# Notebook: a three-helix minibinder against an Alcanivoracaceae signal peptide protein

The target is a protein annotated only as "signal peptide protein", from the bacterial family Alcanivoracaceae; the chain used here may be one domain of it.

Target sequence: MLKVLASSVLLLMSVYAYAGADAIQGIWETEDGGYVYIHQQGDTWVGTAVGSRDGVHRYDNENPDEKLRGRRLLGVDVVTGLKYDGDDRWDDGKVYSPDNGKTYDLSAELKDQDTLKVRGYIGVSLLGRSQTWQRIDESAPHVQKEFLQ

The site is a patch of β-strands and the loops beside them. It offers two kinds of surface. One is greasy: I122, L126 and L127 in a loop, with V95, Y104, V118 and W133 on strands. The other is basic: K102, R119 and R129, whose positive charges can attract acids and repel other bases.

The binder is a 77-residue minibinder with three helices and a long, flexible, serine-rich loop between the second and third.

Starting binder: ESFKERAEKLFADFSREEKKVEAEYALRVAESFQRDLQAAAASGSGSSSSSSSGGFLSLDELAEAIYELRKMLASLQ

The two are predicted to dock like this:
Amino acid sequence: MLKVLASSVLLLMSVYAYAGADAIQGIWETEDGGYVYIHQQGDTWVGTAVGSRDGVHRYDNENPDEKLRGRRLLGVDVVTGLKYDGDDRWDDGKVYSPDNGKTYDLSAELKDQDTLKVRGYIGVSLLGRSQTWQRIDESAPHVQKEFLQ
Amino acid sequence: ESFKERAEKLFADFSREEKKVEAEYALRVAESFQRDLQAAAASGSGSSSSSSSGGFLSLDELAEAIYELRKMLASLQ
């Protein structure tokens, strides 16, 4: 009797732990070598810059707000507002590109546990480009763990 | 996949009028964004976006999109 109840609870918790919306959480390496930590903030998902493959500090020198120019990119929320849409998809987000100071609309789809296809676009999805981001572990070189709250 | 291929897939089930409306909107958005990127490059900020790469939509990709959208609209007259 007790073993059967414990087995049922364990199965439910395992299924819940792998369920939908939380699957995007983690550290993702972008195509240009940046590290983005995707985590939940309220009912949306944000992505915080937490390092880079080469370990070089980068700065937000193209930001349209003059008061923010010169800040380090580390700790900046470069992805905001992603909402789970079912079927391993998140939509309605924004992504900031520090290279040109522009913000794009963002959608994302998990292709597998470790592969996130993201699409940045303006206005309509047709005007954009997709990238593939790879999941990395927090022990990877140059991950700034203090930003992984 | 090229811009033309993506546009053909997106519009496959659209009526002629729906294609025209959506292509006109997309063209206006693309031309506005192109002007913004070109203005930033002209200011001499040293931004990498002025070199054809950057973010999720480069000047080269915008030029291709604008060309194909204008061509599509001309064919829908």

In the starting model, helix 1 lays F3, A7 and L10 against target L126. Helix 2 brings Y25, V29, A30, F33 and L37 to the loop and to K102. F56 and L57, at the end of the long loop, reach the strands and the I122/L127 area, while E61 on helix 3 forms a salt bridge with R129.

Nothing here has been made or tested in a laboratory: the structures are computed, and so are the effects on binding. Each variant is compared with the parent, meaning the best design so far.

## 1. A7→P

A7 sits in helix 1, where its small methyl group rests against target L126. The mutation puts a proline in its place.

The variant is predicted to bind far more weakly, and the parent stays. The model no longer places residue 7 reliably, so its new contacts can't be read. The likely reason is the backbone: proline fits poorly inside a helix, and this helix carries several contact residues.

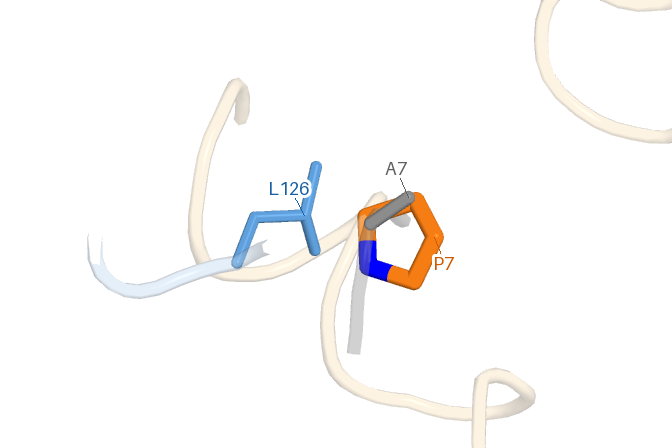
Close-up of A7→P laid onto the parent's pose, with the old side chain in gray, the new one in orange and target L126 in blue. In every panel, a dashed line is a polar contact in that particular model; a bond that most other predictions lack is treated as absent in the text.

## 2. V29→K

V29, on helix 2, touches target I122 and L127. The mutation replaces this compact, greasy side chain with a long, charged one.

The variant scores level with the parent, which is kept. K29 makes only marginal contact with I122, G123 and L127, and the salt bridge between E61 and R129 disappears. F3 meanwhile picks up L127. The contacts alone don't explain why so much rearrangement leaves the prediction unmoved.

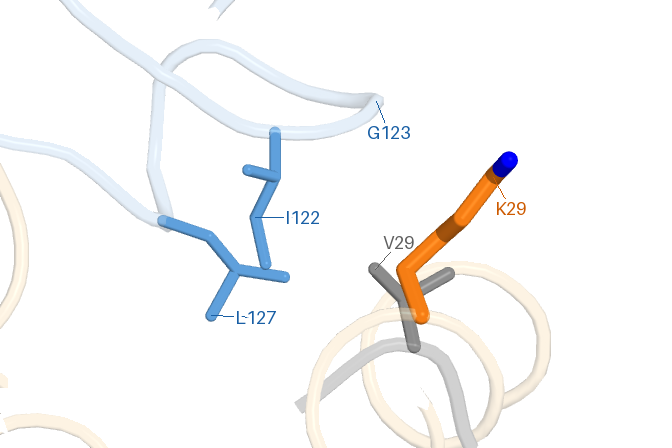
Close-up of V29→K with target residues I122, G123 and L127.

## 3. D36→H + S48→Y

D36 is on helix 2, at the margin of target K102. S48 lies in the long loop and just reaches D99. The variant changes both, to histidine and tyrosine.

It scores below the parent, so neither mutation is carried forward. H36 gains a hydrogen bond to K102 and lies against it, while Y48 touches D99 no more than the serine did. Perhaps losing an acid beside a lysine costs more than the new contact returns, but the two mutations aren't separated.

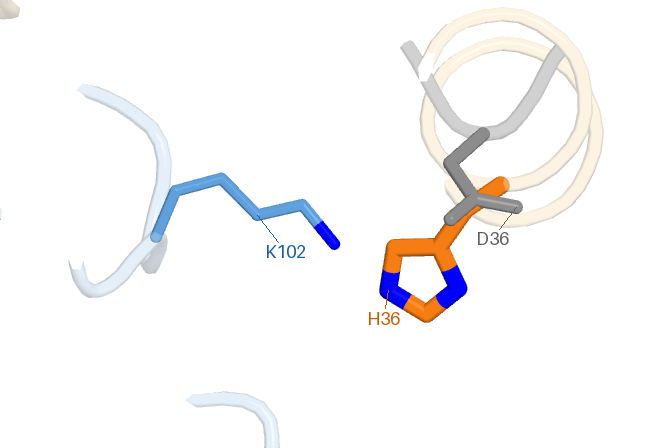
Close-up of D36→H with target K102.

## 4. F33→Y + L37→I

Both residues are on helix 2. F33 sits against target K102, Y104 and I122; L37, one turn further along, lies against K102. The variant adds a hydroxyl to the first and rebranches the second.

It is predicted to bind more weakly, and the parent remains. Y33 keeps only I122, and I37 has no lasting contact with the target. F56 gains contact with R129, evidently without making up the difference. The polar hydroxyl may suit this mostly greasy spot poorly, though the pair leaves each mutation's share unknown.

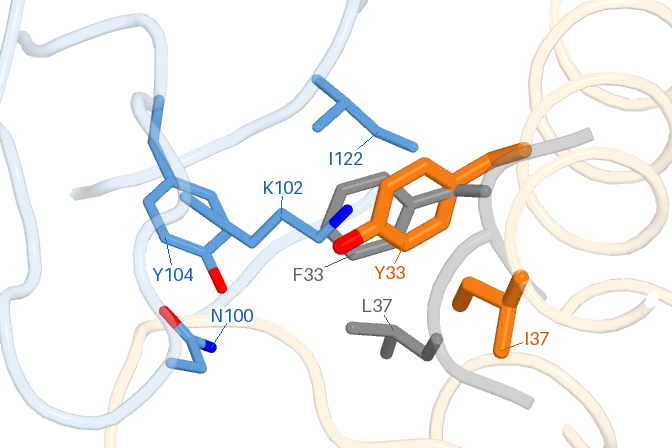
Close-up of F33→Y and L37→I with target residues N100, K102, Y104 and I122.

## 5. L37→M

Here L37, the helix 2 residue resting on target K102, changes alone, to the more flexible methionine.

The prediction doesn't move, and the parent is kept. M37 makes slight contact with K102 and N100. Methionine is about as large and as greasy as leucine, which probably explains why the swap is tolerated.

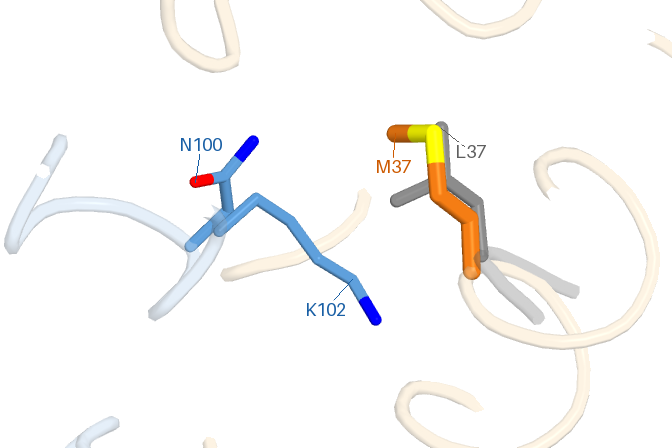
Close-up of L37→M with target residues N100 and K102.

## 6. L57→E

L57 closes the long loop just before helix 3, and its side chain touches target I122 and L127. The mutation swaps it for glutamate, similar in length but negatively charged.

The variant is expected to lose a large part of its affinity, and the parent stands. The model gives no dependable position for E57, so no new contacts can be described. A charge facing two greasy target residues is the likely problem.

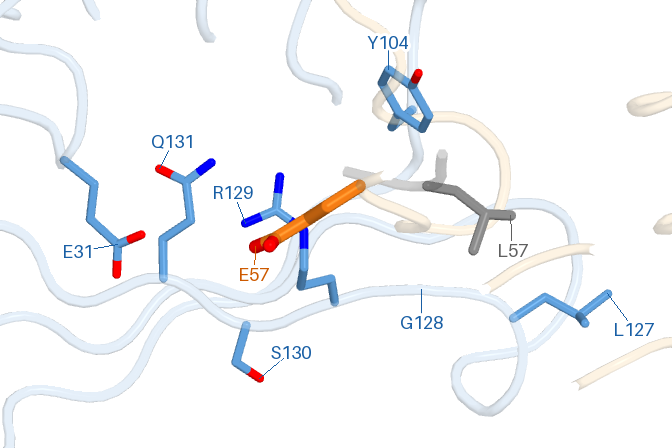
Close-up of L57→E laid onto the parent's pose, with target residues including Y104, L127, G128 and R129.

## 7. A26→L + F56→L

A26, on helix 2, lightly touches target V124 and L127. F56, in the loop, does much more: its ring covers V95, Y104, G120 and Q131, and its backbone pairs with that of R129. Both positions become leucine.

The variant scores far below the parent and is dropped. Neither leucine is placed with confidence. Losing the broad aromatic ring at 56 is a plausible cause, but a bulkier residue 26 could also contribute, and this pair can't tell them apart.

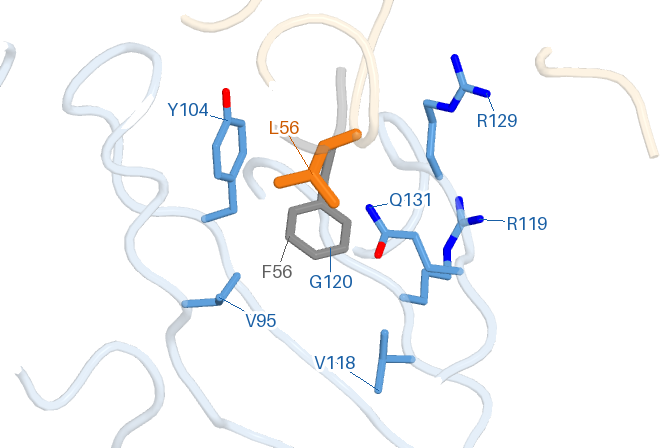
Close-up of F56→L with target residues including V95, Y104, G120, R129 and Q131.

## 8. A65→R

A65, on helix 3, only brushes target L127. The mutation replaces it with arginine, which is far larger and positively charged.

Binding is predicted to weaken, so the parent is unchanged. R65 does form a hydrogen bond to the backbone of G128, and there are small gains elsewhere: R6 against R119, A26 against L127, and a backbone hydrogen bond from G54 to S97. But L57 lets go of L127. The arginine's bulk probably disturbs a closely fitted area.

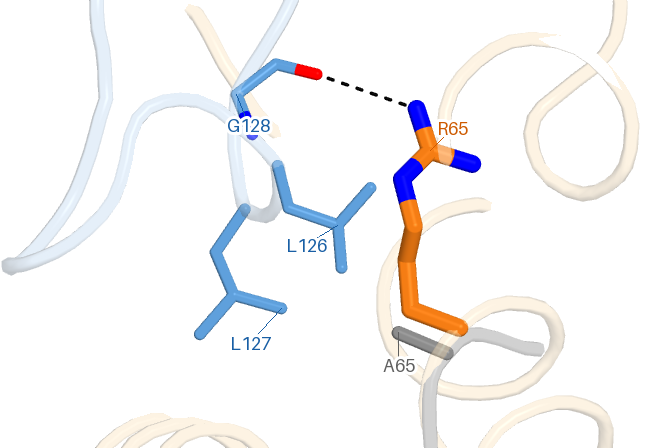
Close-up of A65→R with target residues L126, L127 and G128.

## 9. S47→Y + L57→V

S47 is a loop residue with no steady contact. L57 is the loop leucine that rests on target I122 and L127. The variant gives the first an aromatic ring and shortens the second.

It scores below the parent, which carries on. Y47 grazes E62. V57 holds I122 and adds Y104 but loses L127, while F56 gains R129 and E61 loses its salt bridge to that same arginine. The shorter valine may simply not reach far enough, though Y47 could share the blame.

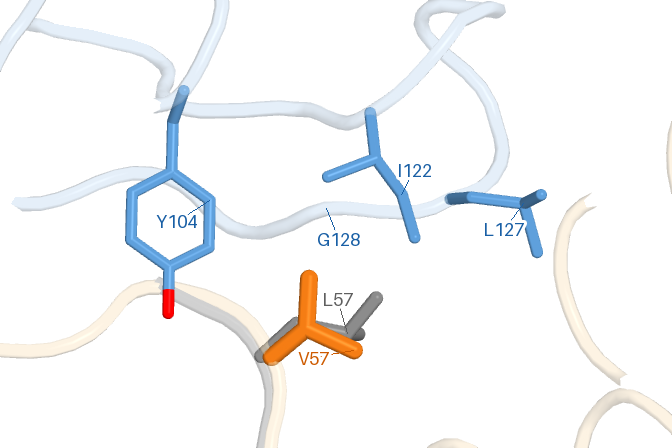
Close-up of L57→V with target residues Y104, I122, L127 and G128.

## 10. V29→M + E61→Y

V29 touches target I122 and L127 from helix 2. E61, on helix 3, holds a salt bridge with R129. The variant makes them methionine and tyrosine.

It is predicted to bind much more weakly, and the parent holds. M29 has only slight contact with I122, G123 and L127. Y61 lies against R129 and hydrogen-bonds to the backbone of G128. R6 gains R119 and L57 gains Y104, but A7 loses L126 and F56 loses its backbone pairing with R129. The large tyrosine may push the neighboring loop out of place; the pairing of mutations keeps that uncertain.

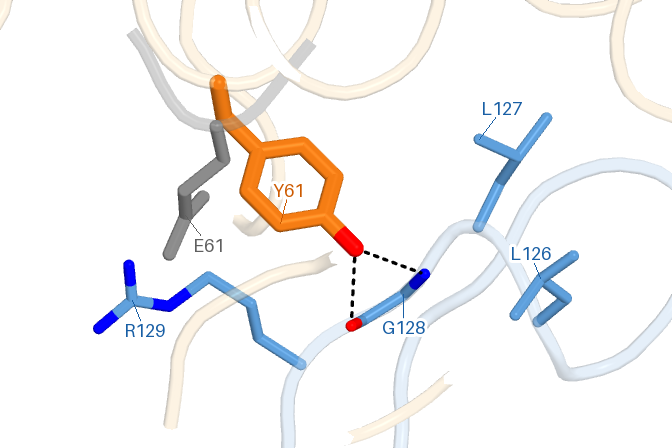
Close-up of E61→Y with target residues L126, L127, G128 and R129.

## 11. L10→Y

L10 is on helix 1, with its side chain against target L126. The mutation trades leucine for tyrosine, which is larger and aromatic with a polar tip.

The variant is predicted to bind more tightly and becomes the new parent, so Y10 is carried forward. Y10 still covers L126, and F3 now reaches L127 as well. The broad ring probably covers the greasy loop better than leucine does.

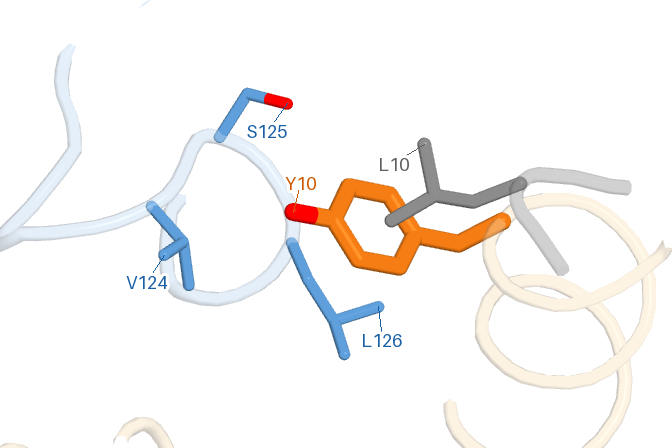
Close-up of L10→Y with target residues V124, S125 and L126.

## 12. F56→Y + E61→R

In the new parent, F56 covers target V95, Y104, V118, G120 and Q131 and keeps its backbone pairing with R129. E61 is now only at the edge of R129. The variant adds a hydroxyl at 56 and reverses the charge at 61.

It scores far below the parent, and neither mutation is kept. The model is unsure where both new residues go. Arginine at 61 brings a positive charge toward the positive R129, a likely source of repulsion, but the effect of Y56 can't be separated from it.

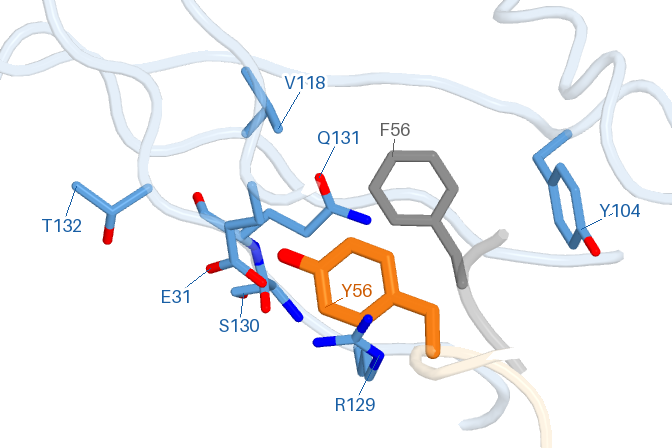
Close-up of F56→Y laid onto the parent's pose, with target residues including Y104, V118, R129 and Q131.

## 13. A40→M + F56→W

A40, near the end of helix 2, has no steady contact with the target. F56 is the loop aromatic lying across V95, Y104, V118, G120 and Q131. The variant lengthens the first to methionine and widens the second to tryptophan.

It scores above the parent and replaces it, so M40 and W56 join Y10. W56 keeps the old side-chain contacts and adds R119, R129 and W133. M40 reaches N100, and D36 forms a salt bridge with K102; G55 gives up a backbone hydrogen bond to R129. The larger aromatic surface of tryptophan is a likely contributor, but the gain belongs to the pair.

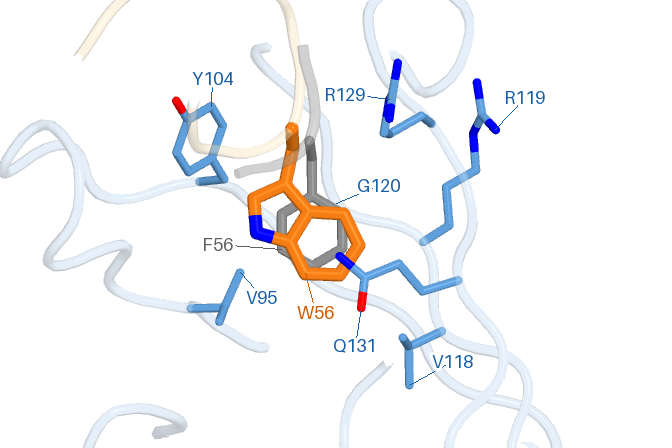
Close-up of F56→W with target residues including V95, Y104, V118, R119, R129 and Q131.

## 14. E61→D

E61, on helix 3, makes marginal contact with target R129. The mutation keeps the negative charge but shortens the side chain.

The variant is predicted to bind about as well as the parent, which stays. D61 also sits at the edge of R129. A26 gains L127 and G55 gains a backbone hydrogen bond to Q131, while W56 loses R129. Keeping the charge probably helps to make this swap harmless.

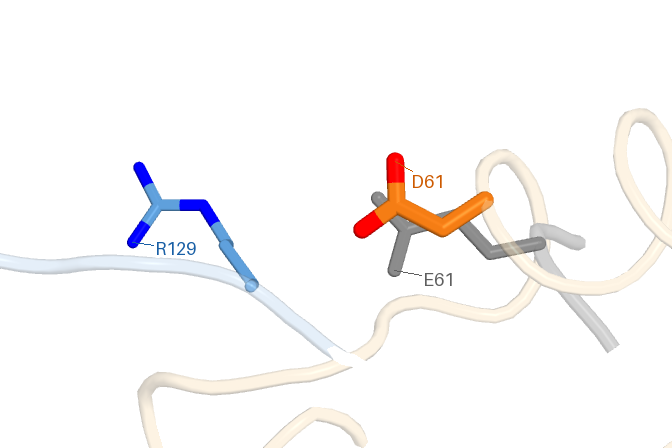
Close-up of E61→D with target R129.

## 15. A7→M

A7 is back, in helix 1 against target L126, this time changed to methionine, which is longer and greasy.

There is no real change in the prediction, and the parent is retained. M7 still covers L126, but F11 loses its contact with that same residue. The likely reading is a trade: one greasy side chain takes over surface another had covered.

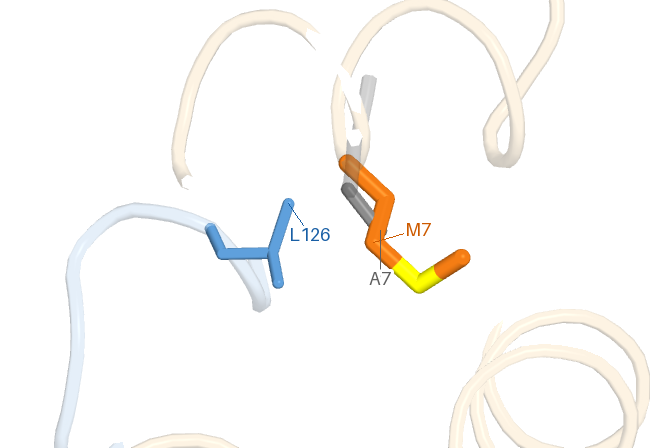
Close-up of A7→M with target L126.

## 16. S53→G

S53 is near the end of the long loop and has no steady target contact. The mutation removes its side chain altogether.

The variant comes out even with its parent, which remains in place. The backbone of G53 now forms a hydrogen bond to Y104, yet this adds nothing visible to the prediction. The contacts don't show why.

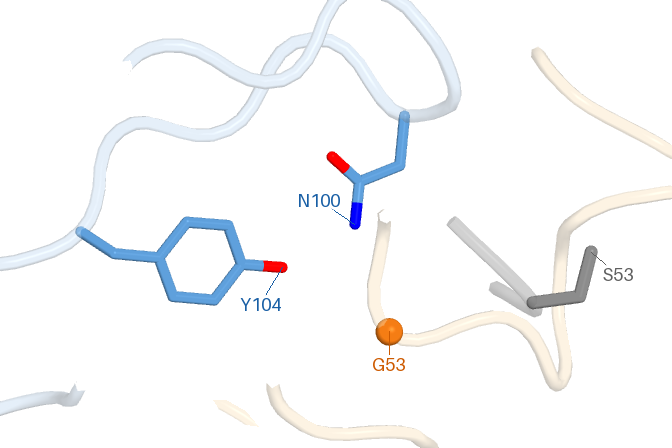
Close-up of S53→G, the old binder laid onto the new pose, with target residues N100 and Y104.

## 17. R35→A + S51→D

R35, on helix 2, and S51, in the loop, both lack steady contact with the target. The variant removes a positive charge from one and adds a negative charge to the other.

Predicted binding is essentially unchanged, and the parent is kept. A35 and D51 are as detached as the residues they replace, which fits the flat result.

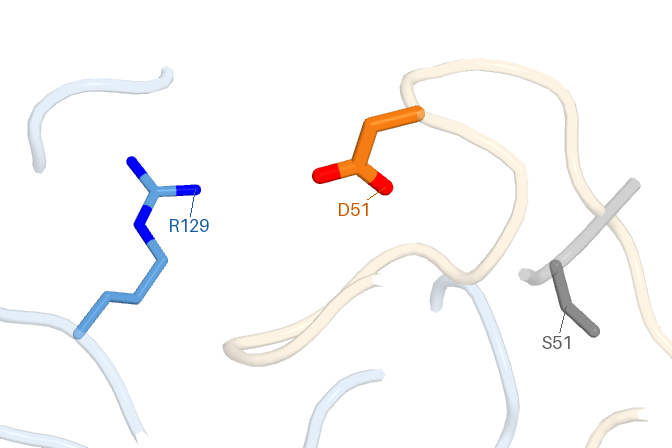
Close-up of S51→D, the old binder laid onto the new pose, with target R129.

## 18. M72→I

M72 is on helix 3, away from the target. The mutation replaces it with isoleucine, another greasy side chain.

The variant matches the parent, which stays. I72 has no steady target contact either, so the interface offers little reason for a shift.

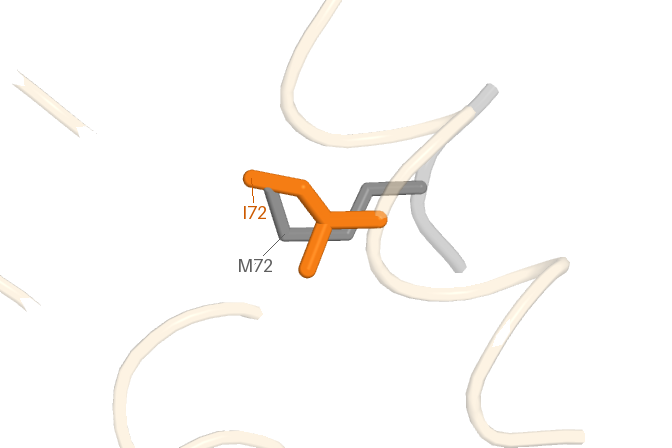
Close-up of M72→I, where no target residue is close enough to be drawn.

## The final design

The best design is the parent set by the A40→M + F56→W variant. It differs from the start by L10→Y, A40→M and F56→W, and it is predicted to bind far more tightly than the starting binder.

Final binder: ESFKERAEKYFADFSREEKKVEAEYALRVAESFQRDLQAMAASGSGSSSSSSSGGWLSLDELAEAIYELRKMLASLQ

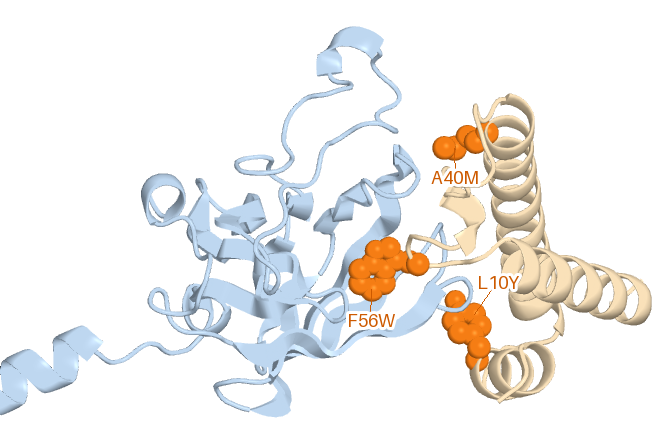
The whole final complex, target in pale blue and binder in pale orange, with the side chains that differ from the start as orange spheres.

## What this target wants from a binder

The predictions favor a broad, greasy, partly aromatic surface, with acids placed near the target's bases.

Position 56 carries the widest contact and seems to need a large aromatic. Tryptophan appears in a better variant, while leucine and tyrosine appear in far weaker ones, though each came with a second mutation. Position 57 favors leucine: glutamate alone is strongly disfavored, and valine fares worse as part of a pair.

On helix 1, greasy residues should cover L126. Tyrosine at 10 is favored on its own evidence. Position 7 accepts alanine or methionine but not proline.

On helix 2, phenylalanine at 33 looks worth keeping, though its tyrosine swap was tested only alongside another change. Position 37 accepts leucine or methionine. Position 29 tolerates even lysine, so contact there seems less critical. An acid at 36 suits K102, and methionine at 40 may help by reaching N100; both inferences rest on paired mutations.

On helix 3, position 61 accepts either acid, while tyrosine and arginine appear only in much weaker pairs. Position 65 should stay small. Positions 53 and 72 tolerate the single swaps tried, and 35 and 51 tolerate theirs together.

What to avoid, then, is proline within helix 1, charge at position 57, and bulk at position 65. New hydrogen bonds are no guarantee either: several weaker variants gained one while losing greasy contact elsewhere.